# A nanobody interface on a GIY-YIG domain protein

A tryptophan on a helix was the landmark of this site on a GIY-YIG domain-containing protein from Pseudomonadota. The site also included a strand bearing aromatic and acidic side chains, and a hydrophobic patch where that strand met another helix. All structures and binding effects here were predictions from the evaluation of computer-generated interfaces, not measurements.

Target sequence: MAFWTYMLKCADGHFYVGHSDNLEARVAAHQSGTIGGYTHCRRPVVLVWSEYFSKREEAIAAERQIKGWSRAKKRALIDGDWGLISRLARSRS

Starting nanobody: QVQLVESGGGLVQAGGSLRLSCAASGSILSYRSVGWYRQAPGKQRELVAAITSLGITRYADSVKGRFTLSRDNAKNTVYLQMNSLKPEDTAVYYCNVGLFGDYWGQGTQVTVSS

In silico complex, binder last:
Amino acid sequence: MAFWTYMLKCADGHFYVGHSDNLEARVAAHQSGTIGGYTHCRRPVVLVWSEYFSKREEAIAAERQIKGWSRAKKRALIDGDWGLISRLARSRS
Amino acid sequence: QVQLVESGGGLVQAGGSLRLSCAASGSILSYRSVGWYRQAPGKQRELVAAITSLGITRYADSVKGRFTLSRDNAKNTVYLQMNSLKPEDTAVYYCNVGLFGDYWGQGTQVTVSS
């Protein structure tokens, strides 16, 4: 079964991070406003990054990690600039 | 357990070309971000190319314009086309899936002679 961690860019320029077992449906729900909370008042939202996982626990763990990241690291993730992320994260592990 | 197998390395003269392949058991490469790394003797492993799950590609400045990363989701395979090879490209090349998994292959040796 497929699980996704994803990032939305909100109208105010901030990023929202979540996980889902149906990425397309979850993004559509955010965009239509059927999901309350953070994104509802910050529409329109745009999917800017996602990652597939075979296990829900992996998607949840990735979501937790990314939520704690700086805006710069989130932008680097979106741009595929893994060198910057890897230098900051992998060099300490 | 997931295993990654790099292939396509070898000895080539400067200016030549090689295409590296990264294959995995299961469908892991078809749905995930993938990066190509290289490590020369006595140096740290460096990222040379990456592709996100949304298809965004990024290249290290040292290989930009010479290397092209592509993905064939139907074959669960990622390729690194290396053109205009230079002796400084000599290294063991590895593929890796995403920043959130630690799945490494055995690597494939690329040696570029002058």
């Amino acid at each position: 079964m497929a699980f996704w961690t994803y990032m939305l860019k909100c109208a105010d320029g901030h990023f929202y991070v979540g996980h889902s077992d149906n990425l397309e449906a979850r993004v559509a729900a955010h965009q239509s406003g059927t999901i309350g909370g953070y994104t509802h008042c910050r529409r329109p939202v745009v999917l800017v990054w996602s990652e597939y996982f075979s296990k829900r626990e992996e998607a949840i763990a990735a979501e937790r990690q990314i939520k704690g990241w700086s805006r710069a690291k989130k932008r680097a993730l979106i741009d595929g600039d893994w060198g910057l992320i890897s230098r900051l994260a992998r060099s300490r592990s | 357990q997931v295993q990654l197998v790099e292939s396509g390395g070898g000895l080539v003269q400067a200016g030549g070309s090689l295409r590296l392949s990264c294959a995995a058991s299961g469908s892991i490469l078809s749905y995930r971000s993938v990066g190509w790394y290289r490590q020369a003797p006595g140096k740290q492993r460096e990222l040379v190319a990456a592709i996100t799950s949304l298809g965004i590609t990024r290249y290290a400045d040292s290989v930009k314009g010479r290397f092209t990363l592509s993905r064939d989701n139907a074959k669960n395979t990622v390729y690194l086309q290396m053109n205009s090879l230079k002796p400084e490209d000599t290294a063991v090349y590895y593929c890796n899936v995403g920043l959130f998994g630690d799945y490494w292959g055995q690597g494939t040796q690329v040696t570029v002679s002058s």

Numbering ran sequentially along each chain, without an antibody scheme. In the starting model, binder L47, A50, S33 and L99 surrounded the tryptophan, target W82. Binder F100, in CDR3, covered the patch formed by target W49, F53, A62, Q65, I66 and W69, while R32 and S33 in CDR1 engaged target E51 on the strand.

Every edit was made in the binder, and each mutant was compared with the working design, the best one up to that point.

## CDR3 and the hydrophobic patch

The first mutant combined V34->Y, R58->Y and F100->Y. V34 had grazed target W82, R58 had lain against target G80 and formed a salt bridge with D81, and F100 had covered the patch. The modelled interface deteriorated, and no reliable pose emerged. Burying a hydroxyl or losing the salt bridge might have been costly, but the effects could not be separated.

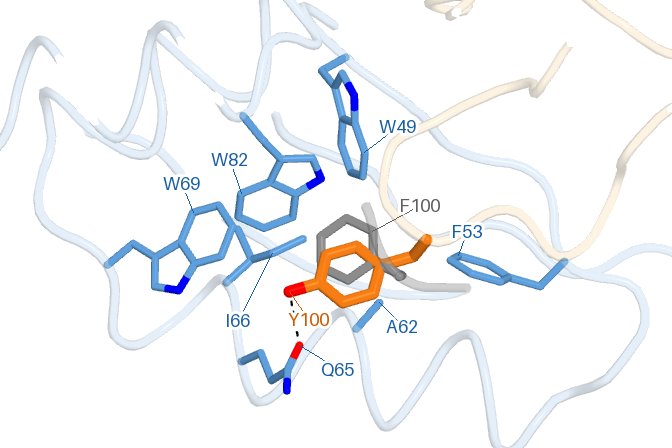
F100->Y near target W49, F53, W69 and W82, with the old side chain in gray, the new one in orange and target residues in blue. Only one of the repeated predictions is pictured each time, with dashes for its possible hydrogen bonds; some don't hold up in repeat predictions, and the text doesn't count them.

G98->P, F100->P and D102->N altered CDR3 together. Besides F100 on the patch, G98 had brushed target W82, and D102 had made no lasting contact. The result was a predicted loss. The binder could not be placed with confidence, perhaps because proline restricted the loop while the large aromatic ring was removed.

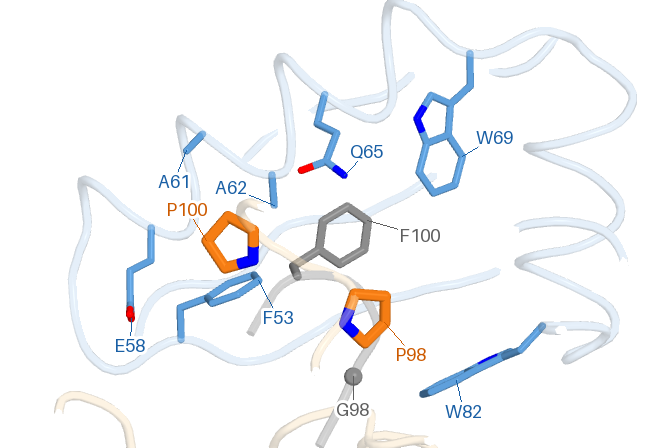
F100->P and G98->P near target F53, E58, Q65 and W82.

Another mutant joined F100->P at the patch to L54->Q and T57->I in CDR2. L54 had rested on target L47, V48 and W49, whereas T57 had no regular partner. The modelled interface deteriorated, leaving the starting sequence as the working design. Without a dependable pose, the cause could not be traced.

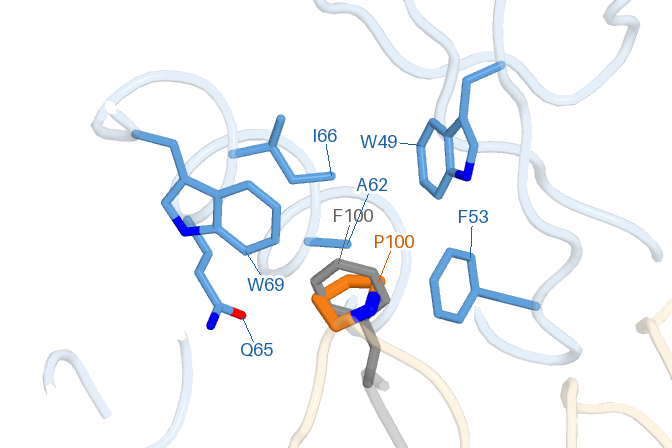
F100->P beside target W49, F53, I66 and W69.

L54->Q was then combined with G98->F and D102->N, replacing the leucine on the target strand, the glycine near target W82 and the unengaged aspartate. A large predicted gain made this the working design. In a shifted pose, Q54 lay against target W49, F98 reached target I85, L88 and A89, and N102 skimmed target R92 and S93. Binder Y37 and L47 also met target A89 and I85, respectively. Added hydrophobic burial was a plausible reason, although no edit was tested alone.

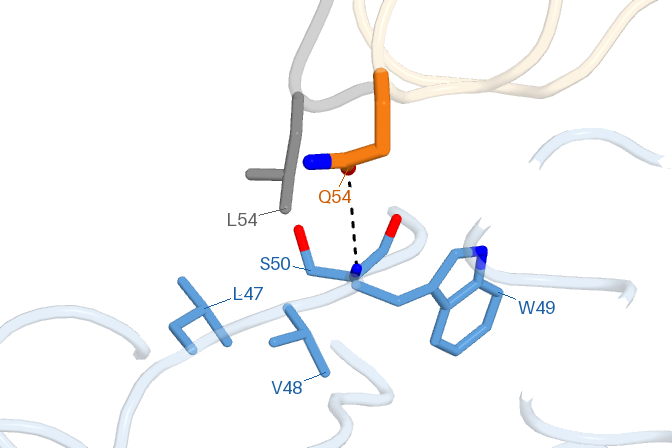
L54->Q beside target L47, V48, W49 and S50.

The next mutant carried S33->Q, I56->T and F100->M. S33 had hydrogen-bonded to target E51 through both backbone and side chain, I56 had lightly touched target I78, D79 and G80, and F100 had sat on target F53, A62 and Q65. The modelled interface deteriorated sharply, with no trustworthy pose. Glutamine may have been too long for the serine's place, though the other edits could also have contributed.

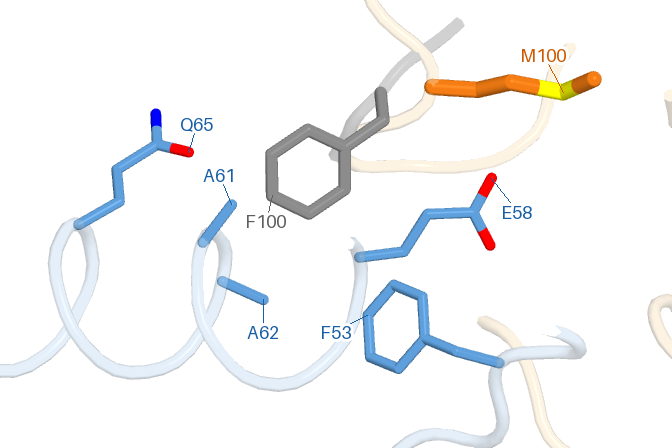
F100->M near target F53, A62 and Q65.

T57->I, F98->P and F100->P followed. T57 had lacked a stable contact, F98 had leaned on target I85, L88 and A89, and F100 on target F53, A62 and Q65. The modelled interface improved, and all three edits were carried forward. The pose moved again: P98 met target W82 and made a backbone hydrogen bond to target Q65, while P100 fitted against target F53, E58, A61 and A62. I57 remained unengaged, and binder R32 switched its salt bridge from target E51 to E58.

The prolines may have set a loop shape suited to this pose. Notably, the working design now held exactly the combined edits of the second and third mutants, each a predicted loss by itself. The value of an edit depended on the sequence around it.

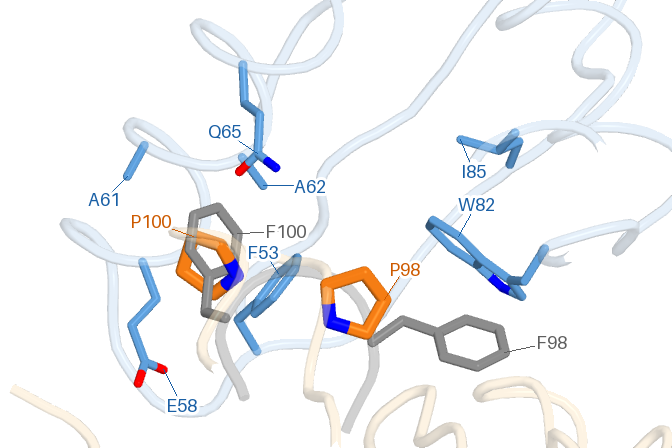
F100->P and F98->P among target F53, A62, Q65, W82 and I85.

## Around target E51 and W82

S33->G removed a side chain that had hydrogen-bonded to target E51 and touched W82. This edit alone brought a large predicted loss. Glycine kept only a glancing contact with target E51, suggesting that the small hydroxyl had been a valuable partner for the carboxylate.

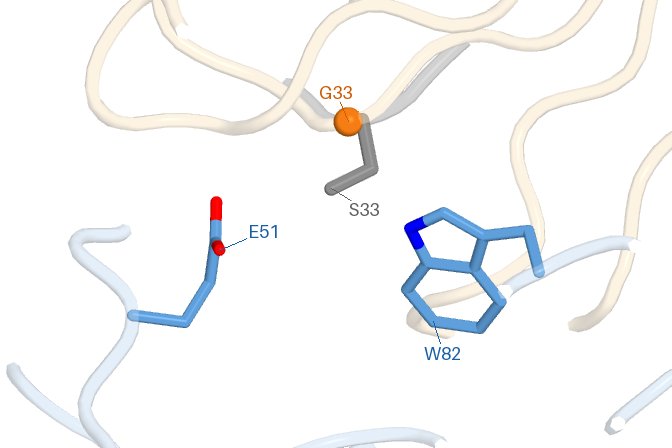
S33->G beside target E51 and W82.

I28->V, S53->T and P98->E were tested together. I28 had grazed target E58, S53 had hydrogen-bonded to target E51, and P98 had contacted target Q65 and W82. The modelled interface deteriorated markedly. Yet T53 kept its hydrogen bond, and E98 added a side-chain bond to target Q65 and contacts with W69 and I85. Placing a charge among hydrophobic side chains may have cost more than these contacts returned.

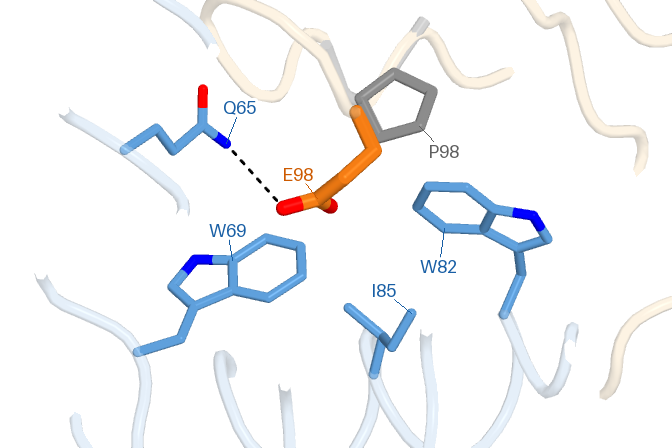
P98->E among target Q65, W69, W82 and I85.

The following mutant contained R32->H, A50->P and S53->R. R32 had lain on target F53 and paired with E58, A50 had just reached target W82, and S53 had bonded to target E51. The predicted loss was large, and the model gave no convincing placement. A lost salt bridge, a proline in a strand and crowding by arginine were all possible causes.

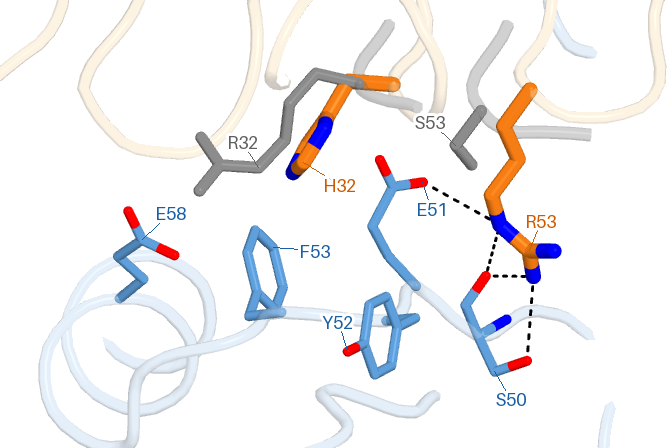
R32->H and S53->R near target E51, Y52, F53 and E58.

## The CDR3 backbone and target Q65

P98->I replaced the proline that rested on target W82 and bonded through its backbone to target Q65. A predicted loss followed. Isoleucine preserved both interactions and also reached target I85, although binder R45 lost its backbone bond to target R90. The local contacts did not explain the result; proline's constraint on the loop may have mattered more than extra surface.

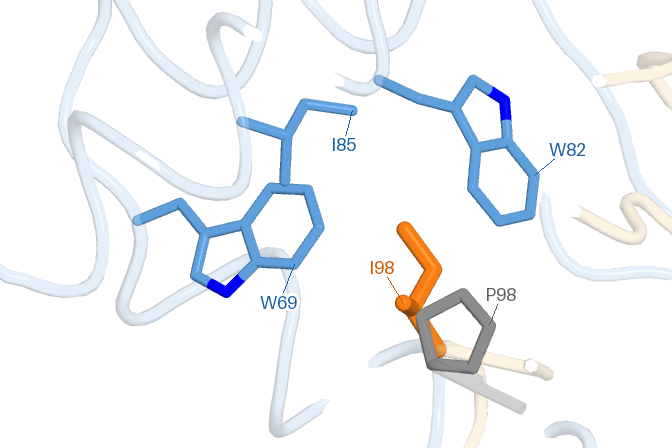
P98->I beside target W69, W82 and I85.

G101->T added a side chain where the binder backbone had hydrogen-bonded to target Q65. The modelled interface deteriorated greatly. T101 made no persistent contact, so that bond was gone. Glycine permits backbone angles that a branched residue disfavors, and the loop probably relied on this freedom.

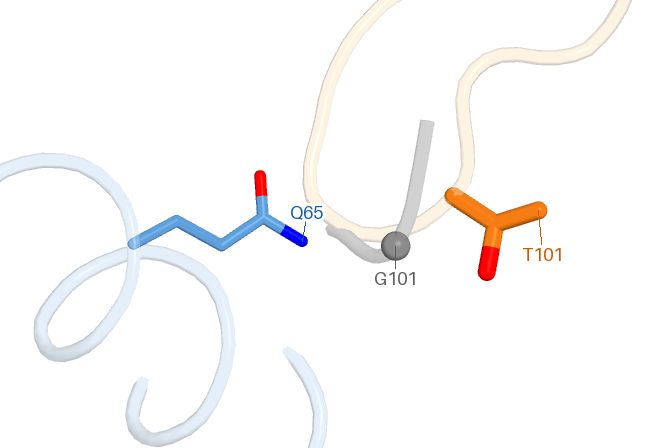
G101->T next to target Q65.

With P100->D, a carboxylate replaced the ring nestled against target F53, E58, A61 and A62. The outcome was a large predicted loss, without a well-defined pose. Aspartate was probably ill suited to a mostly nonpolar surface bordered by the like charge of target E58.

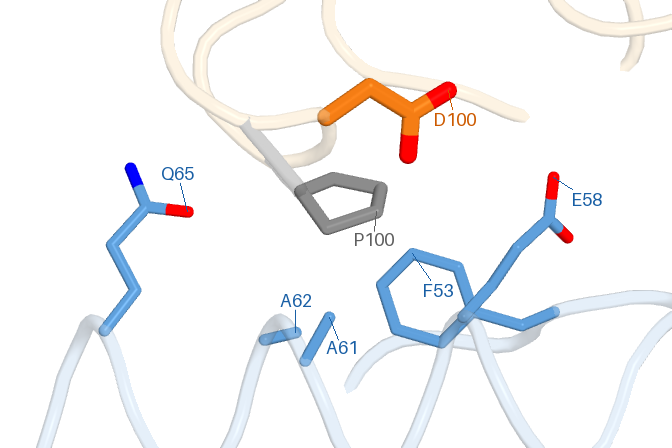
P100->D, laid onto the earlier design's pose, near target F53, E58, A61 and A62.

P100->F restored the original residue in place of the same ring contacts. Here the modelled interface deteriorated substantially. Phenylalanine regained the patch, including target W49, I66 and W69, but the pose shifted and binder R45 and L47 lost contacts with target R90 and G83. This isolated edit supported proline at position 100 in this background, probably because it suited the overall pose.

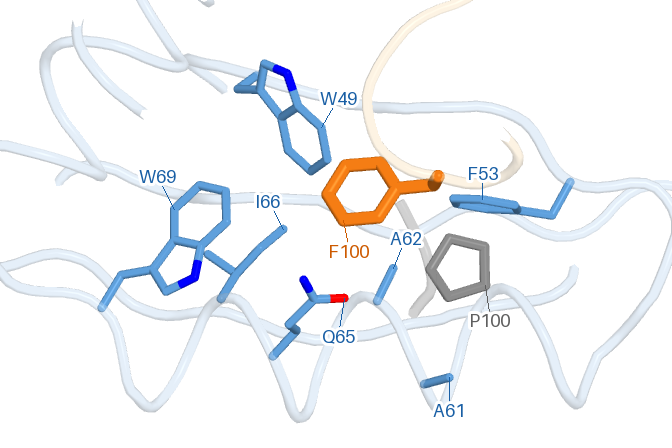
P100->F against target W49, F53, I66 and W69.

## CDR1, CDR2 and the edges of the site

I28->D changed a CDR1 residue that had only brushed target E58. The modelled interface improved, and D28 entered the working design. The aspartate had no steady target partner, but binder R32 moved its salt bridge from target E58 to E51 and bonded to the backbone of target Y52. Binder S33 also gained a hydrogen bond to target W82. The benefit therefore seemed indirect, perhaps arising from a rearranged CDR1.

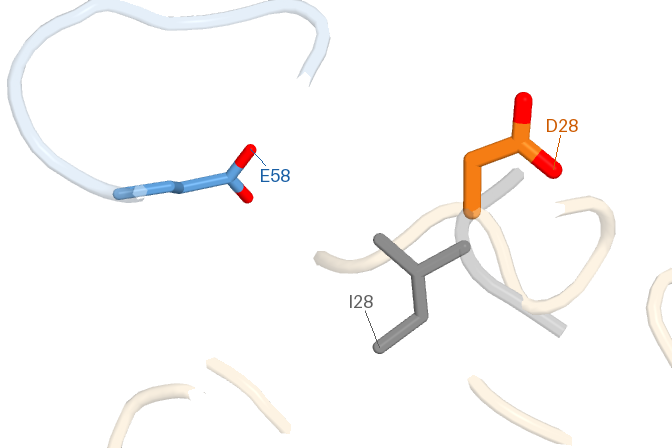
I28->D near target E58.

R58->Y, this time alone, replaced an arginine that had hydrogen-bonded to the backbone of target D79 and G80 and lain along G80 and D81. The predicted loss was large. Tyrosine found no lasting contact, and binder Q54 lost its bond to the backbone of target S50. A rigid ring apparently could not match arginine's flexible reach toward backbone carbonyls.

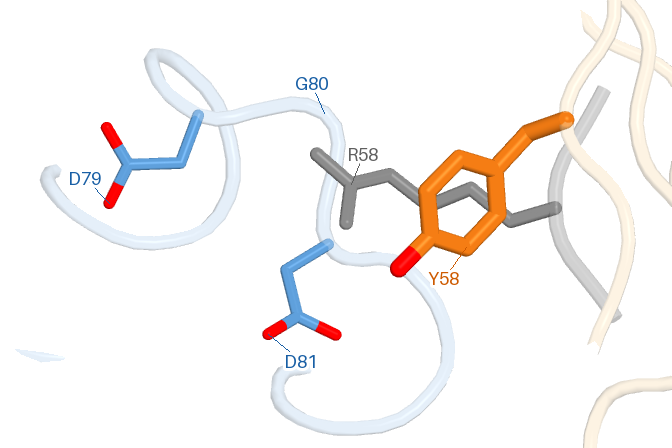
R58->Y beside target D79, G80 and D81.

P98->I was repeated with D28 present, the proline still contacting target Q65 and W82. The modelled interface deteriorated steeply. Isoleucine again kept those contacts and added target I85, while binder R32 and S33 lost their hydrogen bonds to target Y52 and W82. As before, loop shape seemed more important than added hydrophobic contact.

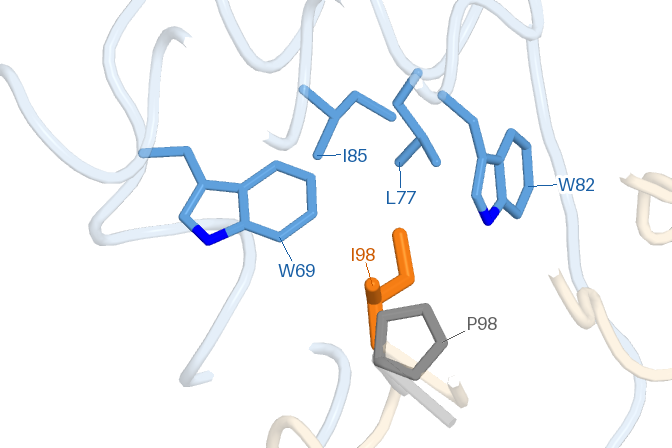
P98->I among target W69, L77, W82 and I85.

R32->T, R58->N and P98->G spanned all three CDRs. R32 had engaged target E51, Y52 and F53, R58 the stretch from target D79 to D81, and P98 target Q65 and W82. A large predicted loss resulted. In a shifted pose, T32 touched only target Y52, N58 retained a bond to the backbone of target G80, and G98 scarcely reached target E51 and W82. Shorter side chains and a looser loop may have shared the blame.

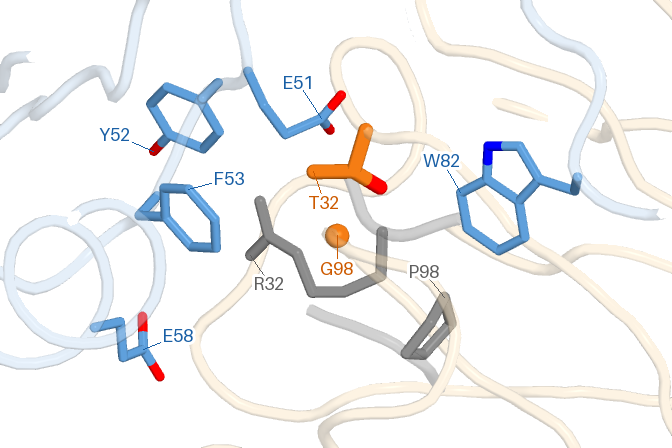
R32->T and P98->G near target E51, Y52, F53 and W82.

Y31->G removed an aromatic ring that had rested on target Y52. It produced a predicted gain and was kept. G31 itself only skimmed target E51 and Y52, but binder G26 gained a backbone hydrogen bond to target K55, and binder S27 bonded to target E58. Glycine may have let CDR1 settle along the target, outweighing the hydrogen bonds lost to target Y52 and W82.

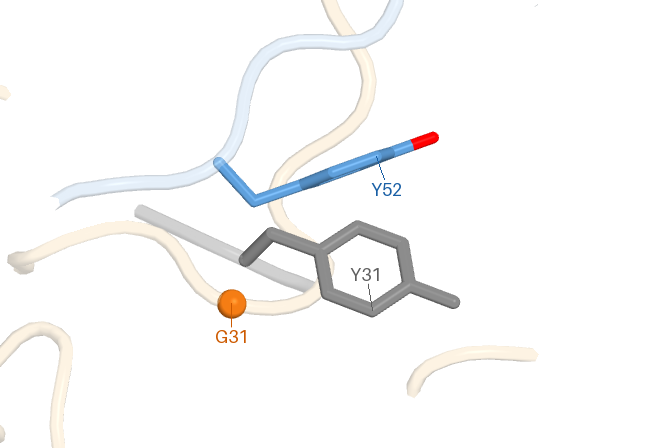
Y31->G beside target Y52.

R58->L put a nonpolar side chain where arginine had bonded to the backbone of target D79. The modelled interface deteriorated severely. Leucine made only faint contact with target G80 and W82. As with tyrosine, the likely cause was the missing hydrogen bond to the target backbone.

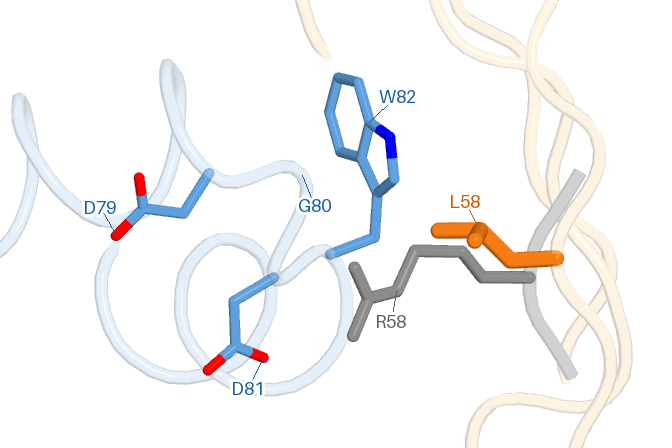
R58->L near target D79, G80, D81 and W82.

## The whole interface

The best design was the one produced by Y31->G, carrying I28->D, Y31->G, L54->Q, T57->I, G98->P, F100->P and D102->N relative to the start. It showed a large predicted gain overall, and its interface was modelled with confidence.

Final nanobody: QVQLVESGGGLVQAGGSLRLSCAASGSDLSGRSVGWYRQAPGKQRELVAAITSQGIIRYADSVKGRFTLSRDNAKNTVYLQMNSLKPEDTAVYYCNVPLPGNYWGQGTQVTVSS

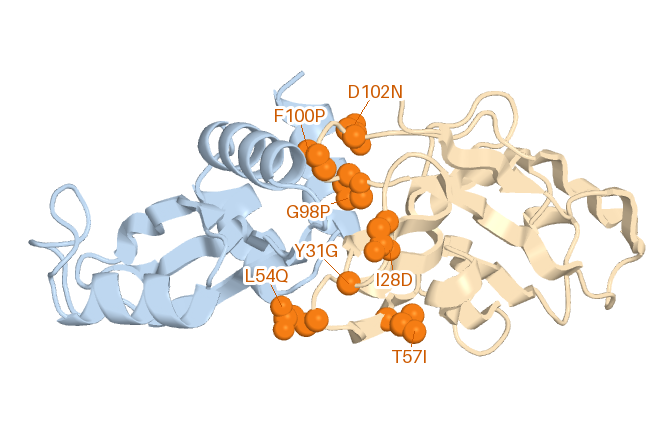
The final complex, with the target in pale blue, the binder in pale orange and side chains that differ from the start as orange spheres.

The predictions favored a CDR3 with proline at 98 against target W82, proline at 100 against target F53 and the adjoining helix, and glycine at 101, with the backbone at 98 and 101 bonding to target Q65. Binder L99, never edited, covered much of the hydrophobic patch first occupied by F100.

Around this core, the favored contacts were largely polar. Binder S33 supplied a small hydroxyl to target E51, R32 paired with target E51 and E58, and R58 reached the backbone of target D79. Binder S53 and Q54 bonded to the backbone of target S50, although these two and R32 were never edited alone. Aspartate at 28 and glycine at 31 appeared to help CDR1 indirectly.

In this pose, the predictions argued against stripping the hydroxyl from binder position 33, placing tyrosine or leucine at 58, introducing branched side chains at 98 or 101, and putting an acid or an aromatic ring at 100. They favored a compact, well-shaped nonpolar loop flanked by hydrogen-bond donors, even where a larger side chain would have touched more of the target.